# Editing an antibody against an Enterococcus helix-turn-helix regulator

The target is a helix-turn-helix transcriptional regulator from Enterococcus.

Target sequence: MNSLKKARIEKGLSQKEAAKGIGISYSLLVKLENGLRGASDKNKVKIALFYDSTVQDIFFENSITNGEGVAR

Starting antibody Fv, numbered sequentially along each chain: VH: QVQLKESGPGLVAPSQSLSITCTVSGFSLTSYSVHWVRQPPGKGLEWLGVIWSRGSTSYNSALMSRLSINRDNSKSQVFLKLNSLQTDDTAIYYCARIYFLSVHPGAYWGQGTLVTVSA VL: DIQMTQSPASLSASVGETVTITCRASENVDNLLAWYQHKQGKSPQLLVYNAANLAEGVPSRFSGSGSGTQFSLKINSLQPEDFGSYYCQHYNLLSATFGGGTKLEIK

Structure prediction before any mutation:
């Protein structure tokens, strides 16, 4: 479960509720949580503000690895 | 009901470290950030730092060399540590939940705890 | 770090008067600014968030305005309970800095 989806589940929200609160489309949030699309810089900031967190914590937590044979 | 309460040492000697615990209820620390703020006697409010919902921290740059914030999510506690105390660290210390993007946007403050740094 | 310059530092006014307190940010903070009332012996209380949104339970004689770097809190028709200190606060994903405060005293 990536950090974006985990933040939503821990806040107790459906994808529709979260998308409304963030101010993005439901379709976009579903794609972002499933890793099918990257978020724009503007949308990253909106999502981080909504979850009371940082862009780093939501979108880059999984990028802190040794780089080879990454398992997350 | 959202509540926050600070518990601190009261009196501390200079050069020692300050530890304050913020105990929260009515919300999860993994859903909301917790901020630390202090007010020295006769002075204004000074933001100290924050622990974000996902666990990273940000600090007031003037204090970041002496300041750390940690938490225990299972106990609903946030911890402030300030090292190398000086007398001008005397203040009322608050923890607060400050968030404006919900159906009930708000700022919820603890009652504050006075810490006096004196020889 | 963003600096918040709040003015005036102190202000004397009578019940029934209208006052305005200003806050200037050293760089653009969009509308991410709150106003608090802080009375001696109590915790700060939110008045306005996101520059202009009145917090729940706050009387309509309070209003906030501004965006970018310049912000104001206006208190129409001052009441006895309005005397105390007022602070602006910016907030973003890095910090949540307060202005220096304004002490509002009865004339």
């Amino acid at each position: 479960m990536n950090s974006l989806k985990k933040a939503r589940i821990e806040k107790g929200l459906s994808q529709k509720e979260a998308a409304k609160g963030i101010g993005i489309s439901y379709s976009l949030l579903v794609k972002l949580e499933n890793g099918l699309r990257g978020a724009s810089d503007k949308n990253k900031v909106k999502i981080a503000l909504f979850y009371d967190s940082t862009v780093q914590d939501i979108f880059f937590e999984n990028s802190i690895t040794n780089g080879e044979g990454v398992a997350r | 009901q959202v509540q926050l309460k600070e518990s601190g040492p009261g009196l501390v000697a200079p050069s020692q470290s300050l530890s304050i615990t913020c105990t929260v209820s009515g919300f999860s620390l993994t859903s909301y950030s917790v901020h630390w703020v202090r007010q020295p006697p006769g002075k204004g409010l000074e933001w100290l730092g924050v622990i974000w919902s996902r666990g990273s921290t940000s600090y007031n740059s003037a204090l970041m060399s002496r300041l750390s914030i940690n938490r225990d999510n299972s106990k609903s506690q946030v911890f402030l540590k300030l090292n190398s105390l000086q007398t001008d660290d005397t203040a009322i210390y608050y923890c607060a939940r400050i968030y404006f993007l919900s159906v009930h946007p708000g700022a919820y403050w603890g009652q504050g705890t006075l810490v006096t740094v004196s020889a | 770090d963003i600096q918040m310059t709040q003015s005036p530092a102190s202000l004397s006014a009578s019940v029934g008067e209208t006052v305005t307190i200003t806050c200037r940010a050293s760089e653009n903070v969009d509308n991410l600014l709150a106003w608090y009332q802080h009375k001696q012996g109590k915790s700060p209380q939110l008045l306005v968030y996101n520059a202009a949104n009145l917090a729940e339970g706050v009387p309509s004689r309070f209003s906030g305005s501004g965006s970018g770097t310049q912000f104001s809190l206006k208190i129409n028709s001052l009441q006895p309970e309005d005397f105390g200190s007022y602070y602006c606060q910016h907030y973003n994903l890095l910090s949540a800095t307060f202005g220096g405060g304004t002490k509002l005293e009865i004339k």

All structures, and every gain, loss or tie described here, are computed rather than measured.

## Candidate 1: VH Ser53Glu

VH Ser53, in CDR-H2, hydrogen-bonds to the backbone of target Tyr51 and Asp52. What does glutamate do here?

Prediction: It underperforms badly in silico, with no reliable pose. A longer, acidic side chain probably fits poorly beside target Asp52.

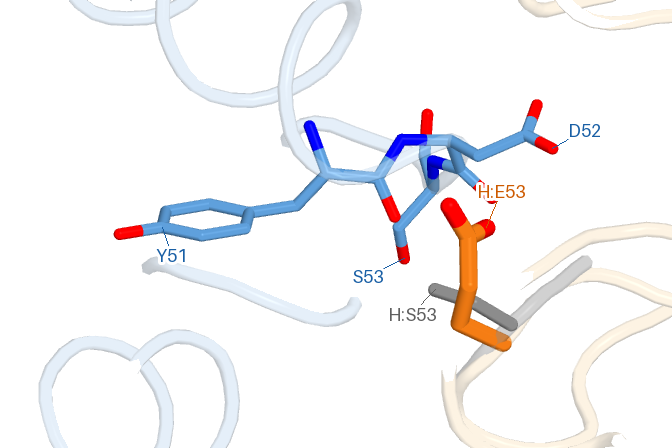
VH Ser53Glu near target Tyr51, Asp52 and Ser53, with the old side chain gray, the new orange and target residues blue. These views use one predicted model apiece and draw its polar contacts as dashes; the text counts only contacts that most of the models share.

## Candidate 2: VH Ser31Tyr + VH Ser33Gly

In CDR-H1, Ser31 hydrogen-bonds to the target's Glu10 backbone, and Ser33 to its Asp52. How does replacing both fare?

Prediction: The pair falls far below the parent sequence, and its placement is uncertain. Both serine hydroxyls disappear, so either edit could be responsible.

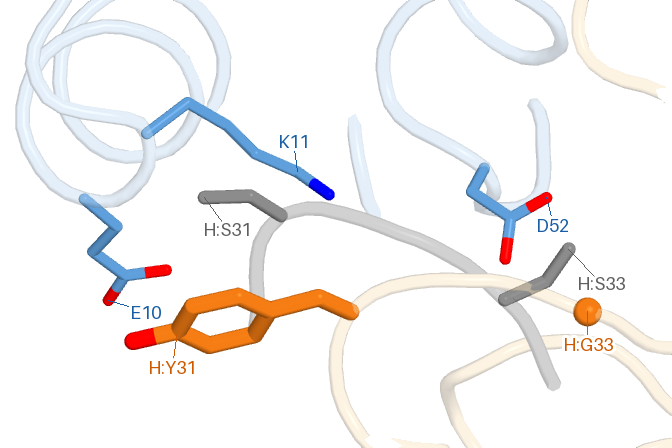
VH Ser31Tyr + VH Ser33Gly with target Glu10, Lys11 and Asp52.

## Candidate 3: VH Tyr32Gln

VH Tyr32, in CDR-H1, only grazes target Lys11 and Asp52. What follows from substituting glutamine?

Prediction: The candidate underperforms severely and has no dependable pose. Such faint contacts do not explain this; the ring may support the loop's shape.

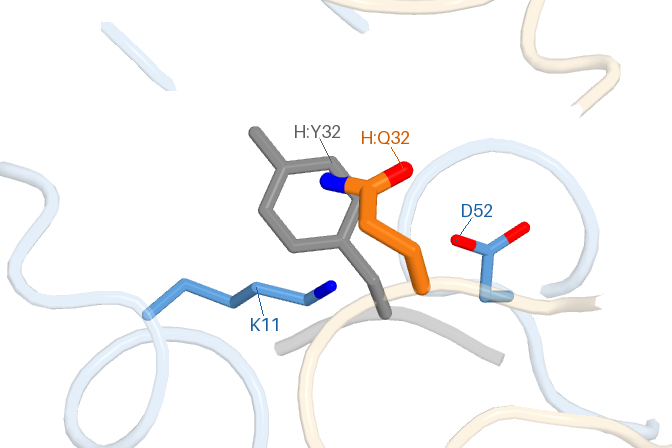
VH Tyr32Gln beside target Lys11 and Asp52.

## Candidate 4: VH Ser56His

VH Ser56, in CDR-H2, hydrogen-bonds to target Asp57. How does histidine compare?

Prediction: It does far worse, leaving the docking unresolved. The imidazole may be too bulky to reproduce serine's short-range bond.

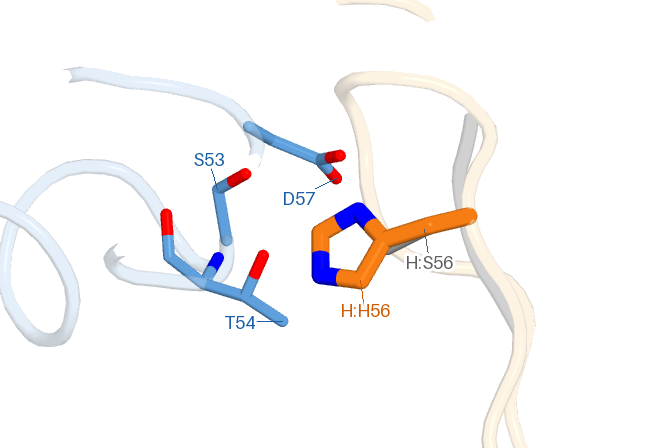
VH Ser56His near target Thr54 and Asp57.

## Candidate 5: VH Arg54Tyr + VH Ser56Val

VH Arg54, in CDR-H2, forms a salt bridge with target Glu10 and lies against target Ala7, Ser53, Asp57 and Ile58, near the like-charged Lys6. VH Ser56 bonds to target Asp57. What do tyrosine and valine bring?

Prediction: Performance drops steeply, and no trustworthy pose emerges. Valine cannot supply the serine's hydrogen bond, nor tyrosine the salt bridge, but their effects are not separable.

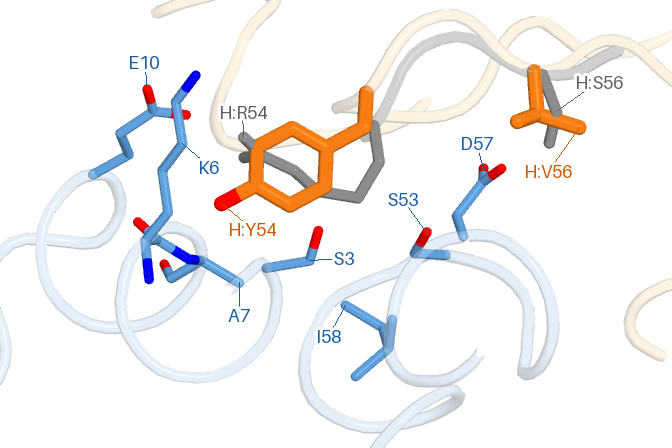
VH Arg54Tyr + VH Ser56Val with target Lys6, Glu10 and Asp57.

## Candidate 6: VH Tyr32Asn + VH Tyr99Phe

VH Tyr32 brushes target Lys11 and Asp52. VH Tyr99, in CDR-H3, rests against target Phe50 and Asp52 and hydrogen-bonds to the Phe50 backbone. What happens when both change?

Prediction: The pair underperforms by a wide margin, without a settled pose. Phenylalanine lacks the hydroxyl, but candidate 3 suggests that losing the ring at VH 32 could suffice.

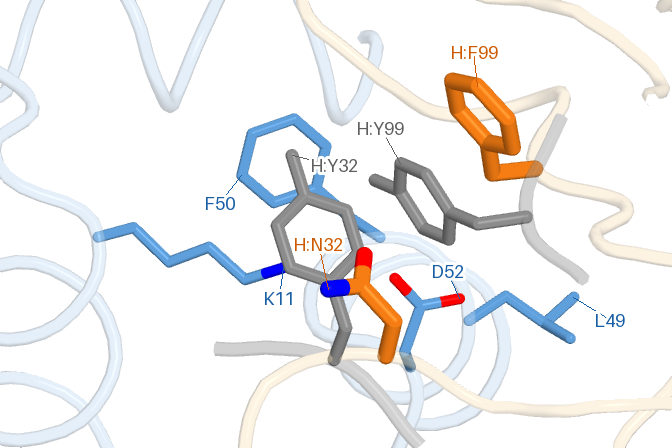
VH Tyr32Asn + VH Tyr99Phe with target Lys11, Phe50 and Asp52.

## Candidate 7: VH Ser56Lys + VL Leu93Phe

VH Ser56 bonds to target Asp57, while VL Leu93, in CDR-L3, contacts target Val45, Ala48 and Leu49. How do these larger replacements fare?

Prediction: They trail the parent sequence badly and cannot be placed reliably. Lysine complements aspartate's charge but may be too long; phenylalanine's share is unknown.

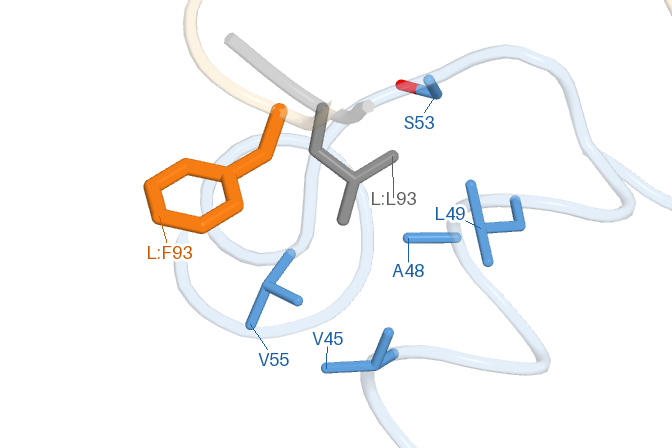
VL Leu93Phe near target Val45, Ala48 and Leu49.

## Candidate 8: VH Ser53Thr

VH Ser53 lies against target Asp52, bonding to its backbone and that of Tyr51. What does an added methyl group do?

Prediction: The candidate outperforms the parent sequence in silico and replaces it. Threonine keeps the target Asp52 contacts but drops the Tyr51 bond. VH Arg54 gains a bond to the target's Ser3 backbone and leaves its Ala7 and Ser53, while VH Ser31 loses its bond to target Glu10. These shifts do not clearly explain the gain; branching may steady the loop while preserving a small hydroxyl side chain.

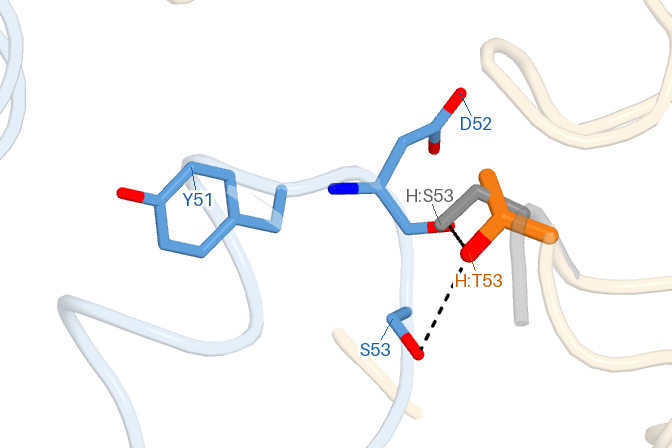
VH Ser53Thr beside target Tyr51 and Asp52.

## Candidate 9: VH Ser33Asp

VH Ser33 bonds to target Asp52 through both backbone and side chain. How does aspartate compare?

Prediction: It greatly underperforms the parent sequence, which now carries VH Thr53, and its pose is indeterminate. Swapping a hydrogen-bond donor for a carboxylate likely repels target Asp52.

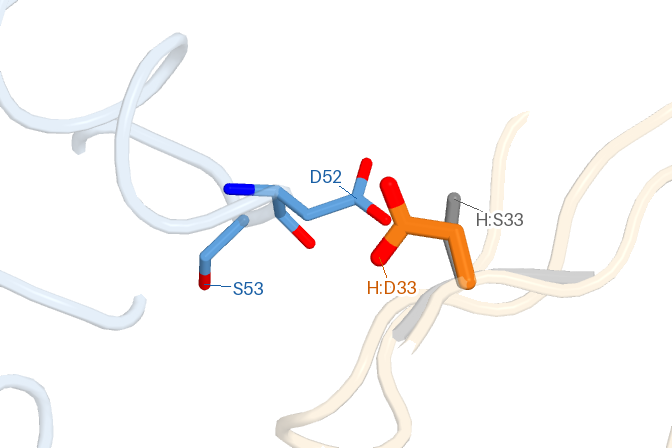
VH Ser33Asp near target Asp52 and Ser53.

## Candidate 10: VL Leu93Ile

VL Leu93 meets the hydrophobic target residues Val45, Ala48 and Leu49. What does its isomer do?

Prediction: The two roughly tie, and the parent sequence stays. Isoleucine trades target Val45 for Val55, and VH Thr53 loses its backbone-to-backbone bond with target Asp52. Similar nonpolar packing plausibly accounts for the tie.

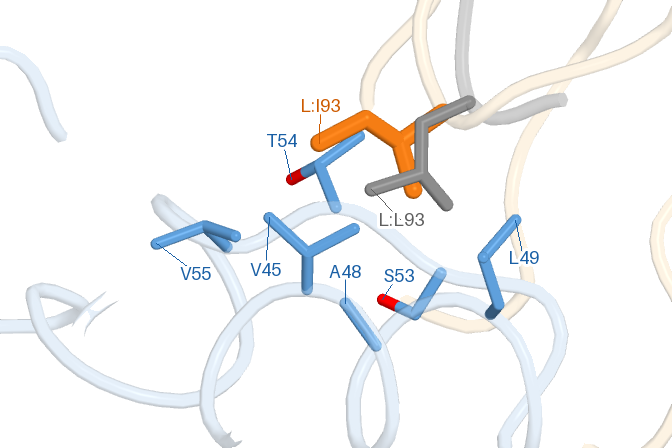
VL Leu93Ile among target Val45, Ala48, Leu49 and Val55.

## Candidate 11: VH Tyr32Asp

VH Tyr32 lightly touches target Lys11 and Asp52. What does a negative charge do here?

Prediction: The candidate underperforms heavily. Aspartate forms a salt bridge with target Lys11 but also approaches the like-charged Asp52. Since neutral glutamine fares poorly too, the missing ring is a likely common cause.

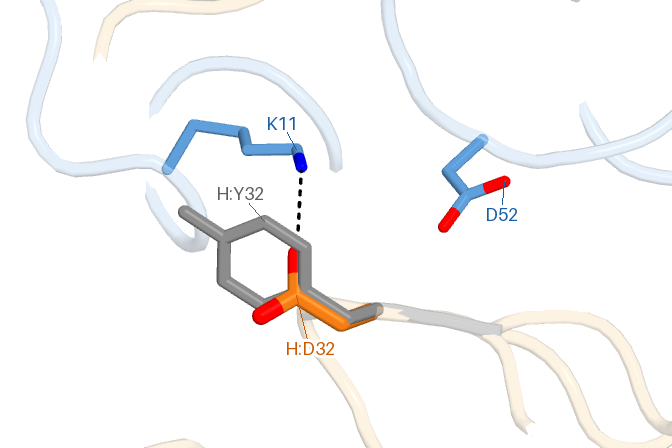
VH Tyr32Asp with target Lys11 and Asp52.

## Candidate 12: VH Ser33Arg + VH Thr53Tyr

VH Ser33 and VH Thr53 both hydrogen-bond to target Asp52. How do arginine and tyrosine fare?

Prediction: A large decline follows, with no credible pose. Either may crowd target Asp52, despite arginine's complementary charge.

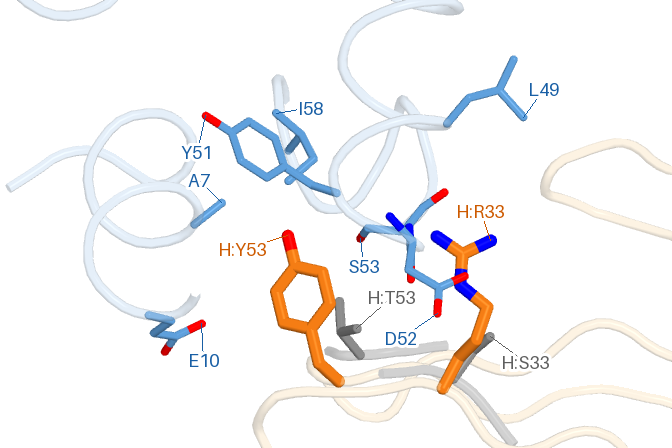
VH Ser33Arg + VH Thr53Tyr around target Tyr51, Asp52 and Ser53.

## Candidate 13: VH Ser33Pro + VL Leu93Phe

VH Ser33 bonds to target Asp52, and VL Leu93 touches target Val45, Ala48 and Leu49. What results from changing both?

Prediction: This pair lands far behind, its docking uncertain. Proline has neither a hydroxyl nor a backbone NH to donate, which may be enough; phenylalanine is again not isolated.

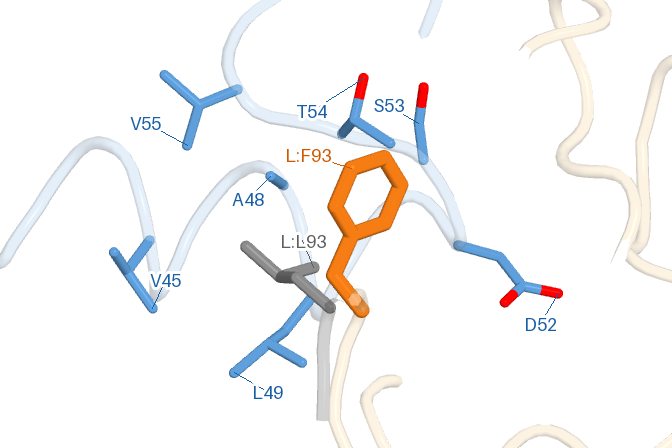
VL Leu93Phe near target Ala48, Leu49 and Val55.

## Candidate 14: VH Tyr99Glu + VL Leu93Val

VH Tyr99 bonds to the target's Phe50 backbone and contacts its Phe50 and Asp52. VL Leu93 meets target Val45, Ala48 and Leu49. How do glutamate and valine compare?

Prediction: They underperform sharply. Glutamate forms a salt bridge with target Lys11, but loses Phe50 and presses against the acidic Asp52. Valine keeps target Ala48 and Leu49, and VH Ser31 regains its bond to target Glu10. Glutamate seems the likelier cause, though neither edit is tested alone.

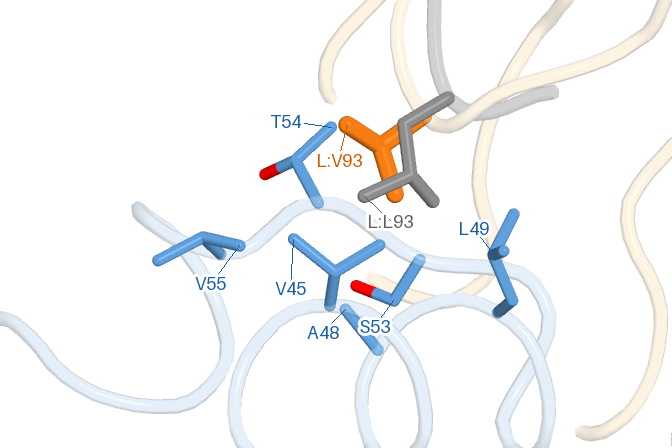
VL Leu93Val beside target Val45, Ala48 and Leu49.

## Candidate 15: VH Ser56Ile

VH Ser56 hydrogen-bonds to target Asp57. What does a nonpolar side chain do here?

Prediction: Isoleucine performs far worse and yields no reliable pose. Together with histidine, valine and lysine, it suggests that this position needs a small hydrogen-bond donor.

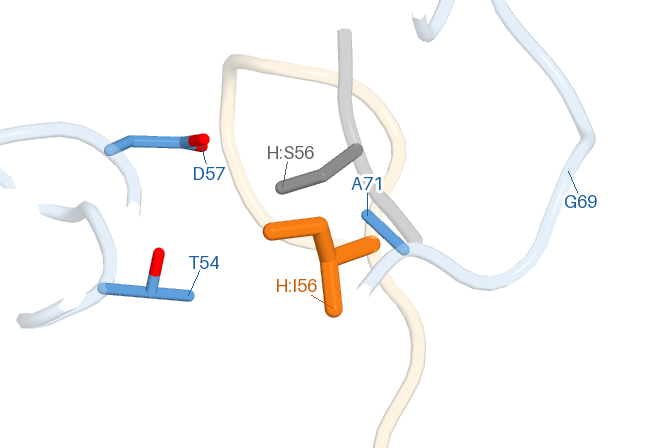
VH Ser56Ile near target Thr54 and Asp57.

## Candidate 16: VH Arg54Leu + VL Leu93Ser

VH Arg54 forms a salt bridge with target Glu10, bonds to the target's Ser3 backbone and touches its Asp57. VL Leu93 contacts target Val45, Ala48 and Leu49. What do leucine and serine bring?

Prediction: The pair outperforms the parent sequence in silico and is carried forward. Leucine keeps only target Asp57, and serine just skims target Leu49, Ser53 and Thr54. Meanwhile VH Thr30 bonds to target Glu10, VH Ser31 to the Glu10 backbone, and VH Thr53 to the target's Tyr51 backbone. Smaller side chains may let the VH loops settle more snugly, but neither edit can be credited alone.

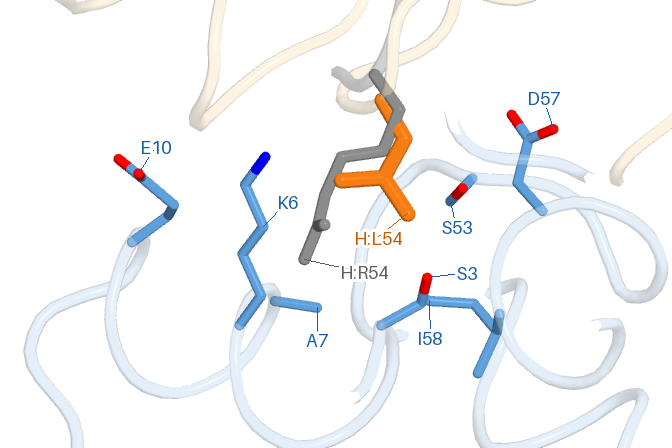
VH Arg54Leu with target Ser3, Glu10 and Asp57.

## The resulting design

The best design overall carries VH Ser53Thr + VH Arg54Leu + VL Leu93Ser. It outperforms the start in silico, with a moderately confident predicted interface.

Final sequence: VH: QVQLKESGPGLVAPSQSLSITCTVSGFSLTSYSVHWVRQPPGKGLEWLGVIWTLGSTSYNSALMSRLSINRDNSKSQVFLKLNSLQTDDTAIYYCARIYFLSVHPGAYWGQGTLVTVSA VL: DIQMTQSPASLSASVGETVTITCRASENVDNLLAWYQHKQGKSPQLLVYNAANLAEGVPSRFSGSGSGTQFSLKINSLQPEDFGSYYCQHYNSLSATFGGGTKLEIK

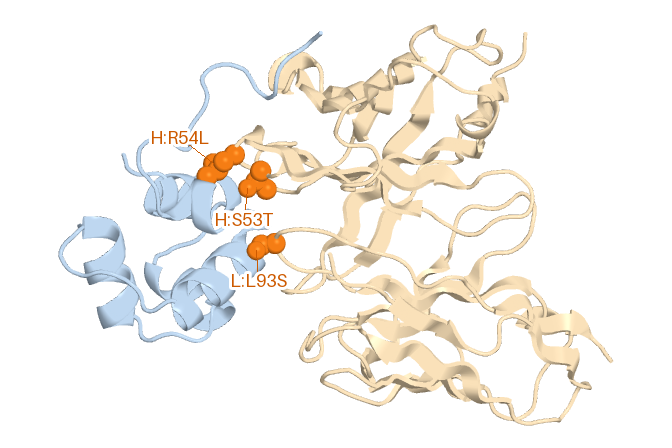
The final complex, with the target pale blue, the antibody pale orange and changed side chains as orange spheres.

## What this target wants

The predictions favor small hydroxyl side chains facing the target's aspartates: VH Ser33 and Thr53 at Asp52, and VH Ser56 at Asp57. VH Trp52 covers the target's Asp52–Thr54 loop, while VH Thr30 and Ser31 engage target Glu10. Tyrosine is favored at VH 32 and, less conclusively, at VH 99, which joins VH Leu101 against target Phe50. In the framework, VH Arg71 pairs with target Glu68, an untested contact.

VH 54 and VL 93 appear more flexible: leucine and serine are favored together, despite giving up a salt bridge and hydrophobic packing. The predictions argue against larger side chains at VH 33, 53 and 56, and against acids near target Asp52, even those that reach target Lys11.